Client: My target is a bacterial S-adenosylmethionine tRNA ribosyltransferase, possibly a single domain of it, and my binder is a nanobody.

Target sequence: MSDGPDAETIVAAVRALLDAREPGRTVCPSEVARRLAGGNDGDWRALMPAVRRVAAERARAGELVVTQRGRAVDALRARGPIRIGYAD

Starting nanobody: QVQLAETGGGLVQPGGARTLSCAASESSSGLIIQGWYRQAPGKPRELVAEIFRNGIEFYGDSLKGRFTISRDNAANTVNLQMNNLAPEDTALYYCNAVTSSGGRYRHYWGQGTQVTVSS

Structure prediction before any mutation:
Amino acid sequence: MSDGPDAETIVAAVRALLDAREPGRTVCPSEVARRLAGGNDGDWRALMPAVRRVAAERARAGELVVTQRGRAVDALRARGPIRIGYAD
Amino acid sequence: QVQLAETGGGLVQPGGARTLSCAASESSSGLIIQGWYRQAPGKPRELVAEIFRNGIEFYGDSLKGRFTISRDNAANTVNLQMNNLAPEDTALYYCNAVTSSGGRYRHYWGQGTQVTVSS
Repeated sequence: MSDGPDAETIVAAVRALLDAREPGRTVCPSEVARRLAGGNDGDWRALMPAVRRVAAERARAGELVVTQRGRAVDALRARGPIRIGYAD
Repeated sequence: QVQLAETGGGLVQPGGARTLSCAASESSSGLIIQGWYRQAPGKPRELVAEIFRNGIEFYGDSLKGRFTISRDNAANTVNLQMNNLAPEDTALYYCNAVTSSGGRYRHYWGQGTQVTVSS
């Protein structure tokens, strides 16, 4: 029985989206969630908490960065739109 | 280290169908994403379809519901069924897999198999 995606799968989706873009670009959590849900018609909103949690975990580990209006933020505390990118 | 081998390419008439297969050299337990990309002459490589470890499938926008990805864990293969092929689908099709080990993510690619749709 399939559960929601695990952390490794979420990170792999983030990386796939980032790698398809120009270096230095970012993605939003909803883009990641939609890919993991199989497209716009999937239940991608249900995946948003997991995407944010994993993004926060990877940012604390120094692998990703979460920003809002260009500033690093905690994905679990920030209100409003955030962006996910590679850490330098 | 994962090696990927594509089969099933060839010449096909417009409106025809074809199934591509990708065999992986190692078990699927370490594969997070398996999928298919394609590259037509003069164009960047683009995602065709992928299947995540949890079974969720994702398709590129250009497919218009004509392509289906599936995974056979017993055969350690990932297949791409392509229907109603058009000349625009002519491309070199690549199998792709993503692994993770020790927090390090790696992409593996096959050599590619050519699908040519000719009028």

How does it sit?

Consultant: Structures and binding effects here are computational predictions, with no experimental measurements behind them. Numbering is sequential along each chain, without an antibody scheme.

The nanobody covers two helical stretches of the target. On the first, its CDR1 Ile32 lies against Glu8, Thr9 and Ala12, and its Ile33 against Ala12. From CDR3, Ser100 hydrogen-bonds to target Glu8, while Tyr105 rests along Glu8, Val11, Ala12 and Arg15.

In CDR2, Phe52 spans both stretches, meeting target Thr9, Ala13, Arg35 and Leu36. Binder Ile56 touches Ala37, and binder Phe58 covers Arg35, Gly38 and Gly39. Salt bridges join binder Glu50 to target Arg35, and binder Arg53 to target Asp6 and Glu8.

Client: Is the nanobody a worse binder after changing its Glu57 to Leu?

Consultant: No, it is predicted to bind about the same. Either side chain at this CDR2 position only grazes target Gly38, so losing the charge probably matters little. The starting design remains the incumbent, our best so far.

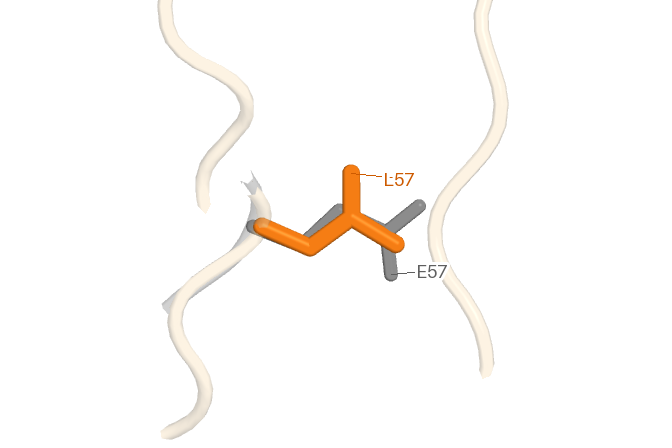
Glu57 to Leu, with the old side chain gray and the new one orange; target residues are blue in close-ups, but none is near enough to appear here. Throughout, dashed lines are the polar contacts of just the one model drawn; the description keeps to bonds found in a majority of the models.

Client: If we change Ser100 to Pro, should we expect improvement?

Consultant: No, expect a large decline. Serine hydrogen-bonds to target Glu8, whereas the mutant has no reliable placement on the target. Proline cannot donate that bond and restricts the backbone, either of which might unsettle CDR3.

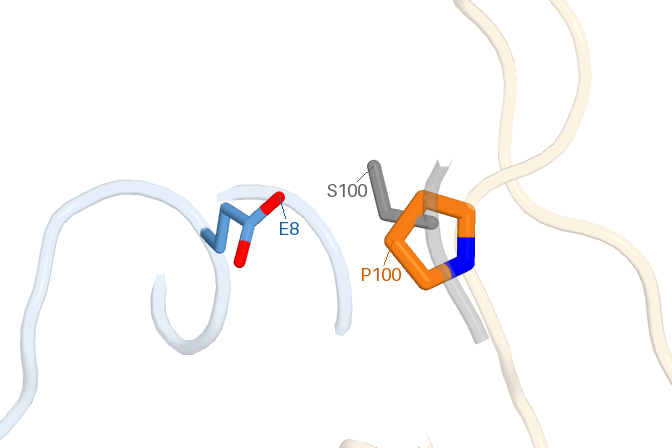
Ser100 to Pro, beside target Glu8.

Client: Would His107 to Gln help or hurt the interaction?

Consultant: It is predicted to help, and this mutant becomes the incumbent. Both histidine and glutamine merely brush target Asp19 from CDR3, so the contacts don't explain the gain.

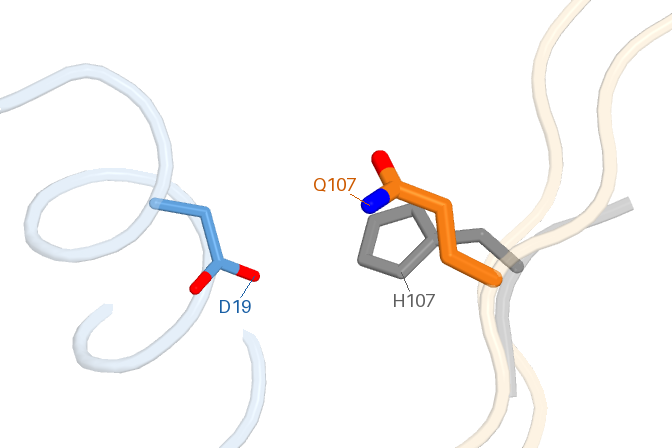
His107 to Gln, near target Asp19.

Client: Is complex formation favoured or disfavoured by Ile33 to Phe?

Consultant: Strongly disfavoured, by prediction. Isoleucine sits against target Ala12, and with phenylalanine no dependable pose emerges. A small alanine lets the helix come close, perhaps leaving too little room for a rigid ring.

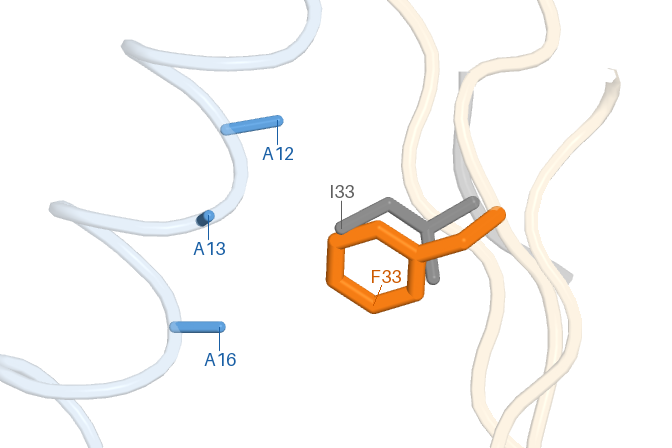
Ile33 to Phe, with target Ala12, Ala13 and Ala16.

Client: I wonder whether Ile33 to Tyr together with Phe52 to Pro makes a weaker binder.

Consultant: Yes, a far weaker one is predicted. The original residues meet target Ala12 and span the two helices, respectively; the mutant cannot be placed with confidence. Tyrosine may crowd position 33, while proline removes a broad aromatic surface, but their effects can't be separated.

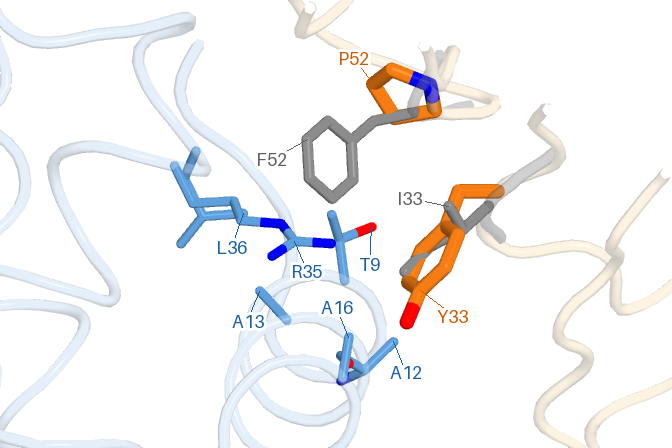
Ile33 to Tyr and Phe52 to Pro, laid onto the earlier pose, with target Thr9, Ala12, Ala13, Arg35 and Leu36.

Client: Is a mutant with Arg53 to Ser and Tyr105 to Trp worse than the incumbent?

Consultant: Yes, its computed binding is much worse, and its pose is uncertain. Serine cannot reproduce arginine's salt bridges to target Asp6 and Glu8. Tryptophan adds bulk where tyrosine lies along the helix and hydrogen-bonds to the Glu8 backbone. Either replacement could be responsible.

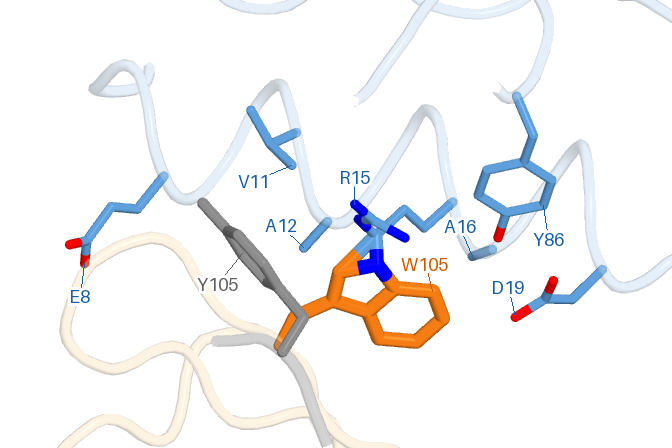
Tyr105 to Trp, with target residues including Glu8, Val11, Ala12 and Arg15.

Client: Should we expect improvement from Glu50 to Tyr plus Arg53 to Ile?

Consultant: No, expect a steep decline. Binder Glu50 pairs with target Arg35, and binder Arg53 with Asp6 and Glu8. Both become uncharged, and no convincing complex is modelled. Lost charge complementarity is a plausible cause.

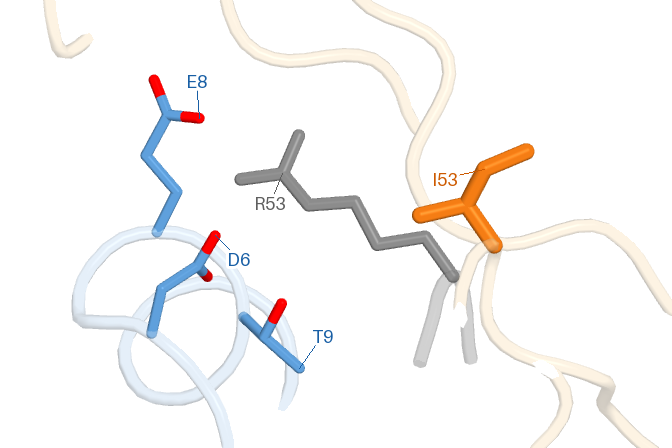
Arg53 to Ile, laid onto the earlier pose, with target Asp6, Glu8 and Thr9.

Client: Would Glu50 to Tyr alone help or hurt?

Consultant: It is predicted to hurt badly. Even with binder Arg53 intact, there is no trustworthy pose. That suggests the salt bridge to target Arg35 matters, although tyrosine's bulk may also be at fault.

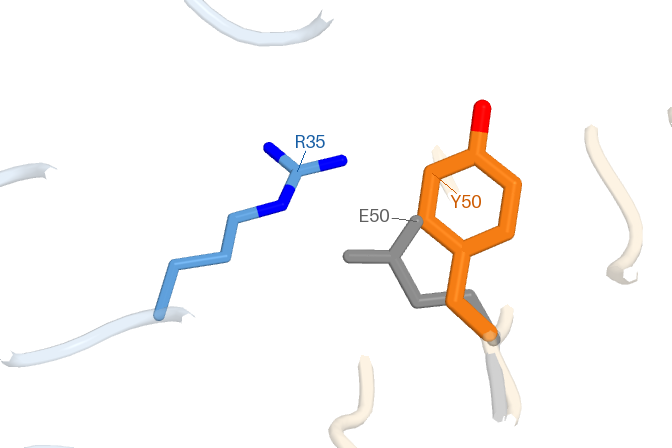
Glu50 to Tyr, laid onto the earlier pose, with target Arg35.

Client: Do Ile32 to Lys and Phe58 to Trp together favour or disfavour the complex?

Consultant: They heavily disfavour it in the predictions, leaving its arrangement unresolved. Lysine puts a charge where isoleucine fits against target Glu8, Thr9 and Ala12. Tryptophan enlarges the ring covering target Arg35, Gly38 and Gly39. Either could spoil a close fit.

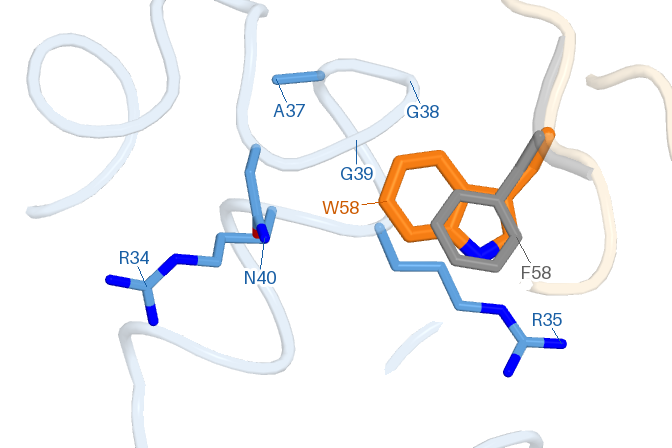
Phe58 to Trp, laid onto the earlier pose, with target residues including Arg35, Gly38 and Gly39.

Client: Might Gly30 to Ser make the binder weaker?

Consultant: Not weaker, just about equivalent in predicted binding. This CDR1 position makes no lasting target contact with either residue, which may be why it tolerates serine. The incumbent still carries only His107 to Gln.

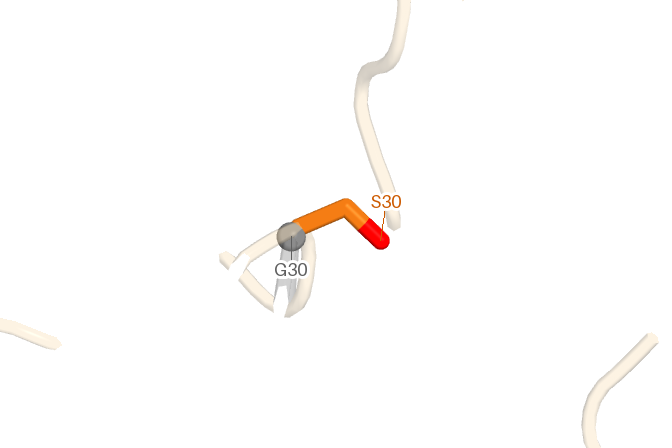
Gly30 to Ser, with no target residue close enough to draw.

Client: Is the binder worse after Tyr105 to Gln?

Consultant: No, it is predicted to bind better, and this replacement joins the incumbent. Glutamine keeps the hydrogen bond to the backbone of target Glu8 and still lies against Val11 and Ala12, but gives up tyrosine's packing against Glu8 and Arg15. The ring appears dispensable. A slimmer, flexible donor may suit this helix surface, though the contacts alone don't account for the gain.

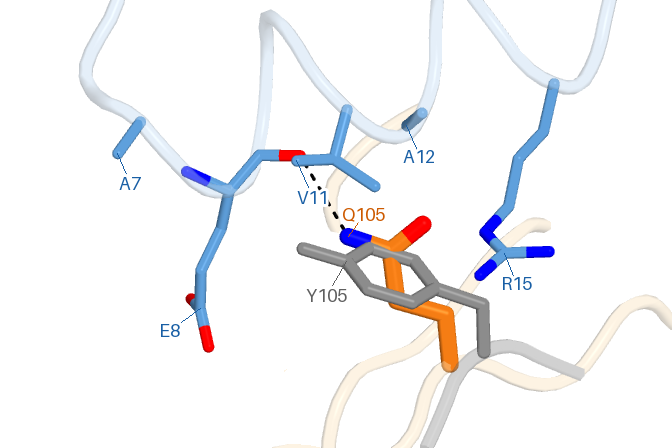
Tyr105 to Gln, with target Ala7, Glu8, Val11, Ala12 and Arg15.

Client: If we introduce Ile56 to Leu and Phe58 to Leu, should binding improve?

Consultant: No, expect a large drop. The incumbent uses these positions to cover target Ala37, Arg35, Gly38 and Gly39; the mutant finds no assured placement. Both replacements stay hydrophobic, so shape seems important. Leucine branches differently from isoleucine and lacks phenylalanine's flat face, and either difference could count.

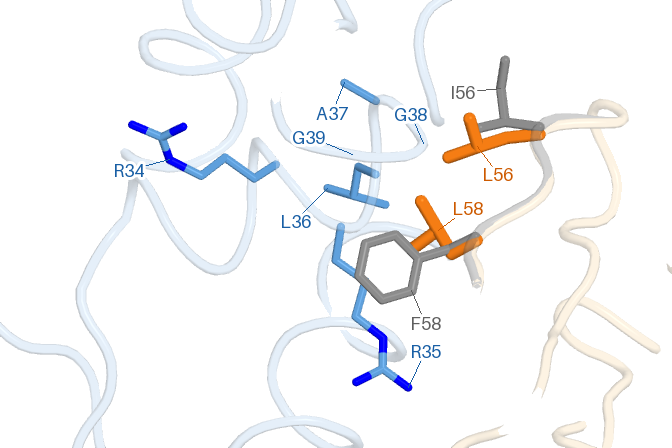
Ile56 to Leu and Phe58 to Leu, laid onto the earlier pose, with target Arg34 through Gly39.

Client: Would Glu50 to Gly with Phe52 to Trp help or hurt?

Consultant: Hurt, and severely, according to the predictions. Glycine removes the carboxylate paired with target Arg35, while tryptophan needs more room than phenylalanine among target Thr9, Arg35 and Leu36. No reliable pose results, and neither replacement can be singled out.

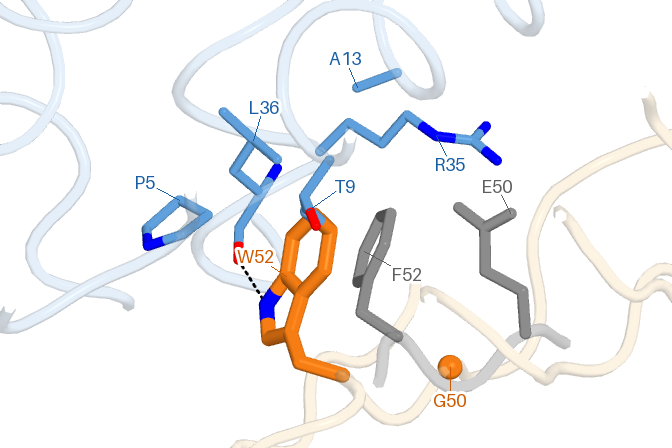
Glu50 to Gly and Phe52 to Trp, with target Pro5, Thr9, Ala13, Arg35 and Leu36.

Client: Is complex formation favoured or disfavoured by Phe58 to Pro?

Consultant: Greatly disfavoured, as modelled. Proline still touches target Arg35 but loses Gly38 and Gly39, and binder Ile56 loses its contact with target Ala37. A new hydrogen bond from binder Gln105 to the backbone of target Ala12 does not compensate. Glycines leave their backbone exposed, and a flat ring probably covers it better than compact proline can.

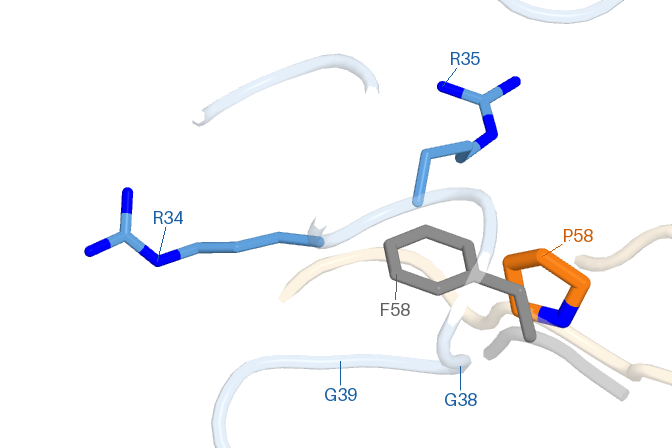
Phe58 to Pro, with target Arg34, Arg35, Gly38 and Gly39.

Client: Can you tell me whether Ile56 to Val with Val98 to Tyr weakens binding?

Consultant: Predicted binding is stronger, in fact, and both replacements enter the incumbent. Binder Val56 keeps the contact with target Ala37. In CDR3, Val98 hardly reaches target Ala12, whereas Tyr98 lies against Arg15 and Ala16 and hydrogen-bonds to Asp19. Elsewhere, binder Phe52 regains target Ala13, and binder Gln105 adds contact with Arg15 and a hydrogen bond to the Ala12 backbone.

Tyrosine's ring and hydroxyl plausibly help by extending the interface along the helix, but neither replacement appears alone, so the gain belongs to the pair.

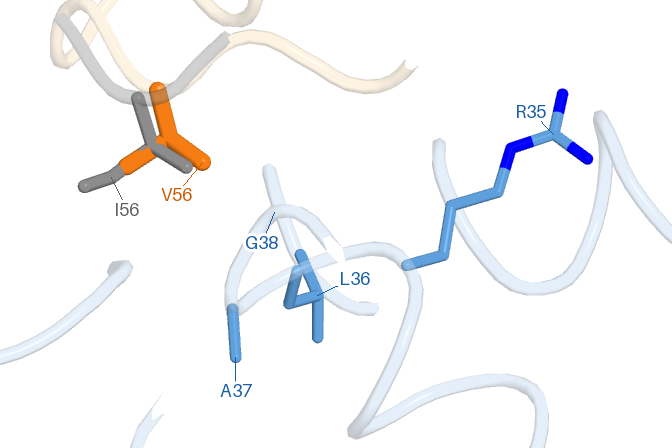
Ile56 to Val, with target Arg35, Leu36, Ala37 and Gly38.

Client: Is the binder worse than the incumbent after Tyr98 to Glu?

Consultant: Yes, it is predicted to bind far worse. Glutamate forms a salt bridge with target Arg15 and touches Ala12, but loses tyrosine's packing against Arg15 and Ala16 and its bond to Asp19. Binder Ile32 also loses target Ala12, Gln105 its bond to that residue's backbone, and framework Tyr37 a hydrogen bond to target Arg35. The salt bridge apparently cannot repay these losses, and nearby Asp19 may repel the new charge.

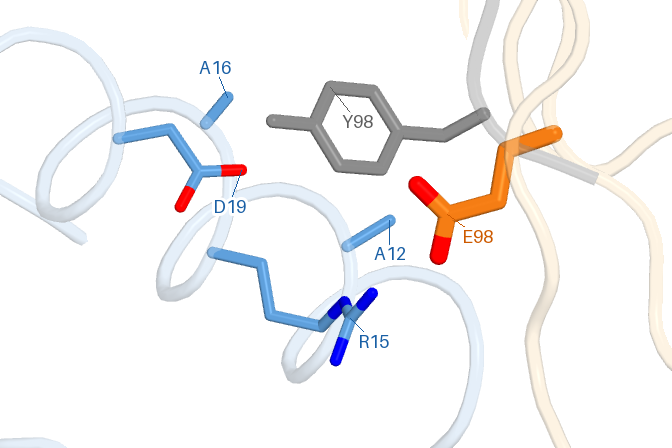
Tyr98 to Glu, with target Ala12, Arg15, Ala16 and Asp19.

Client: Which design comes out best overall?

Consultant: The one combining Ile56 to Val, Val98 to Tyr, Tyr105 to Gln and His107 to Gln. It is predicted to bind far better than the start, with a confidently modelled interface.

Final sequence: QVQLAETGGGLVQPGGARTLSCAASESSSGLIIQGWYRQAPGKPRELVAEIFRNGVEFYGDSLKGRFTISRDNAANTVNLQMNNLAPEDTALYYCNAYTSSGGRQRQYWGQGTQVTVSS

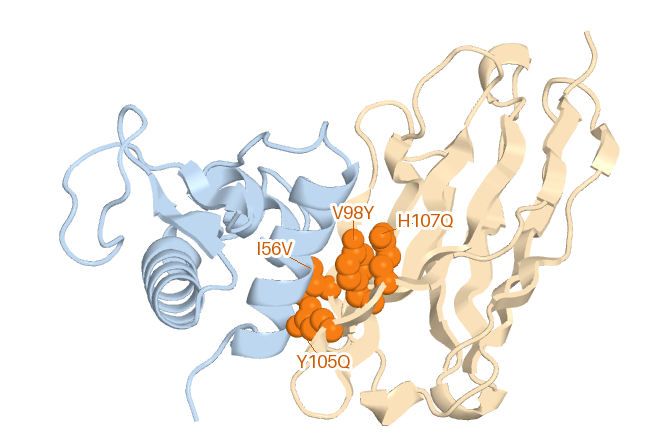
The whole final complex, with the target pale blue, the binder pale orange and side chains that differ from the start as orange spheres.

Client: What does this target want from a binder?

Consultant: The predictions favour closely fitting hydrophobic side chains: Ile32 and Ile33 around target Ala12, Phe52 across the helices, valine or isoleucine at 56 against target Ala37, and Phe58 over the glycine loop. They also favour matched charges, with binder Glu50 facing Arg35 and binder Arg53 facing Asp6 and Glu8. Support for positions 32, 52, 53 and 56 rests on contacts and paired replacements only.

In CDR3, they favour neutral hydrogen-bonding residues: Tyr98 reaching target Asp19, Ser100 meeting Glu8, and Gln105 bonding to the helix backbone. Gln107 is preferred too, for unclear reasons.

They argue against aromatic bulk at binder position 33, proline at 58 or 100, glutamate at 98, and giving up the acid at 50. The replacements at 30 and 57, on the margins of the interface, make little predicted difference.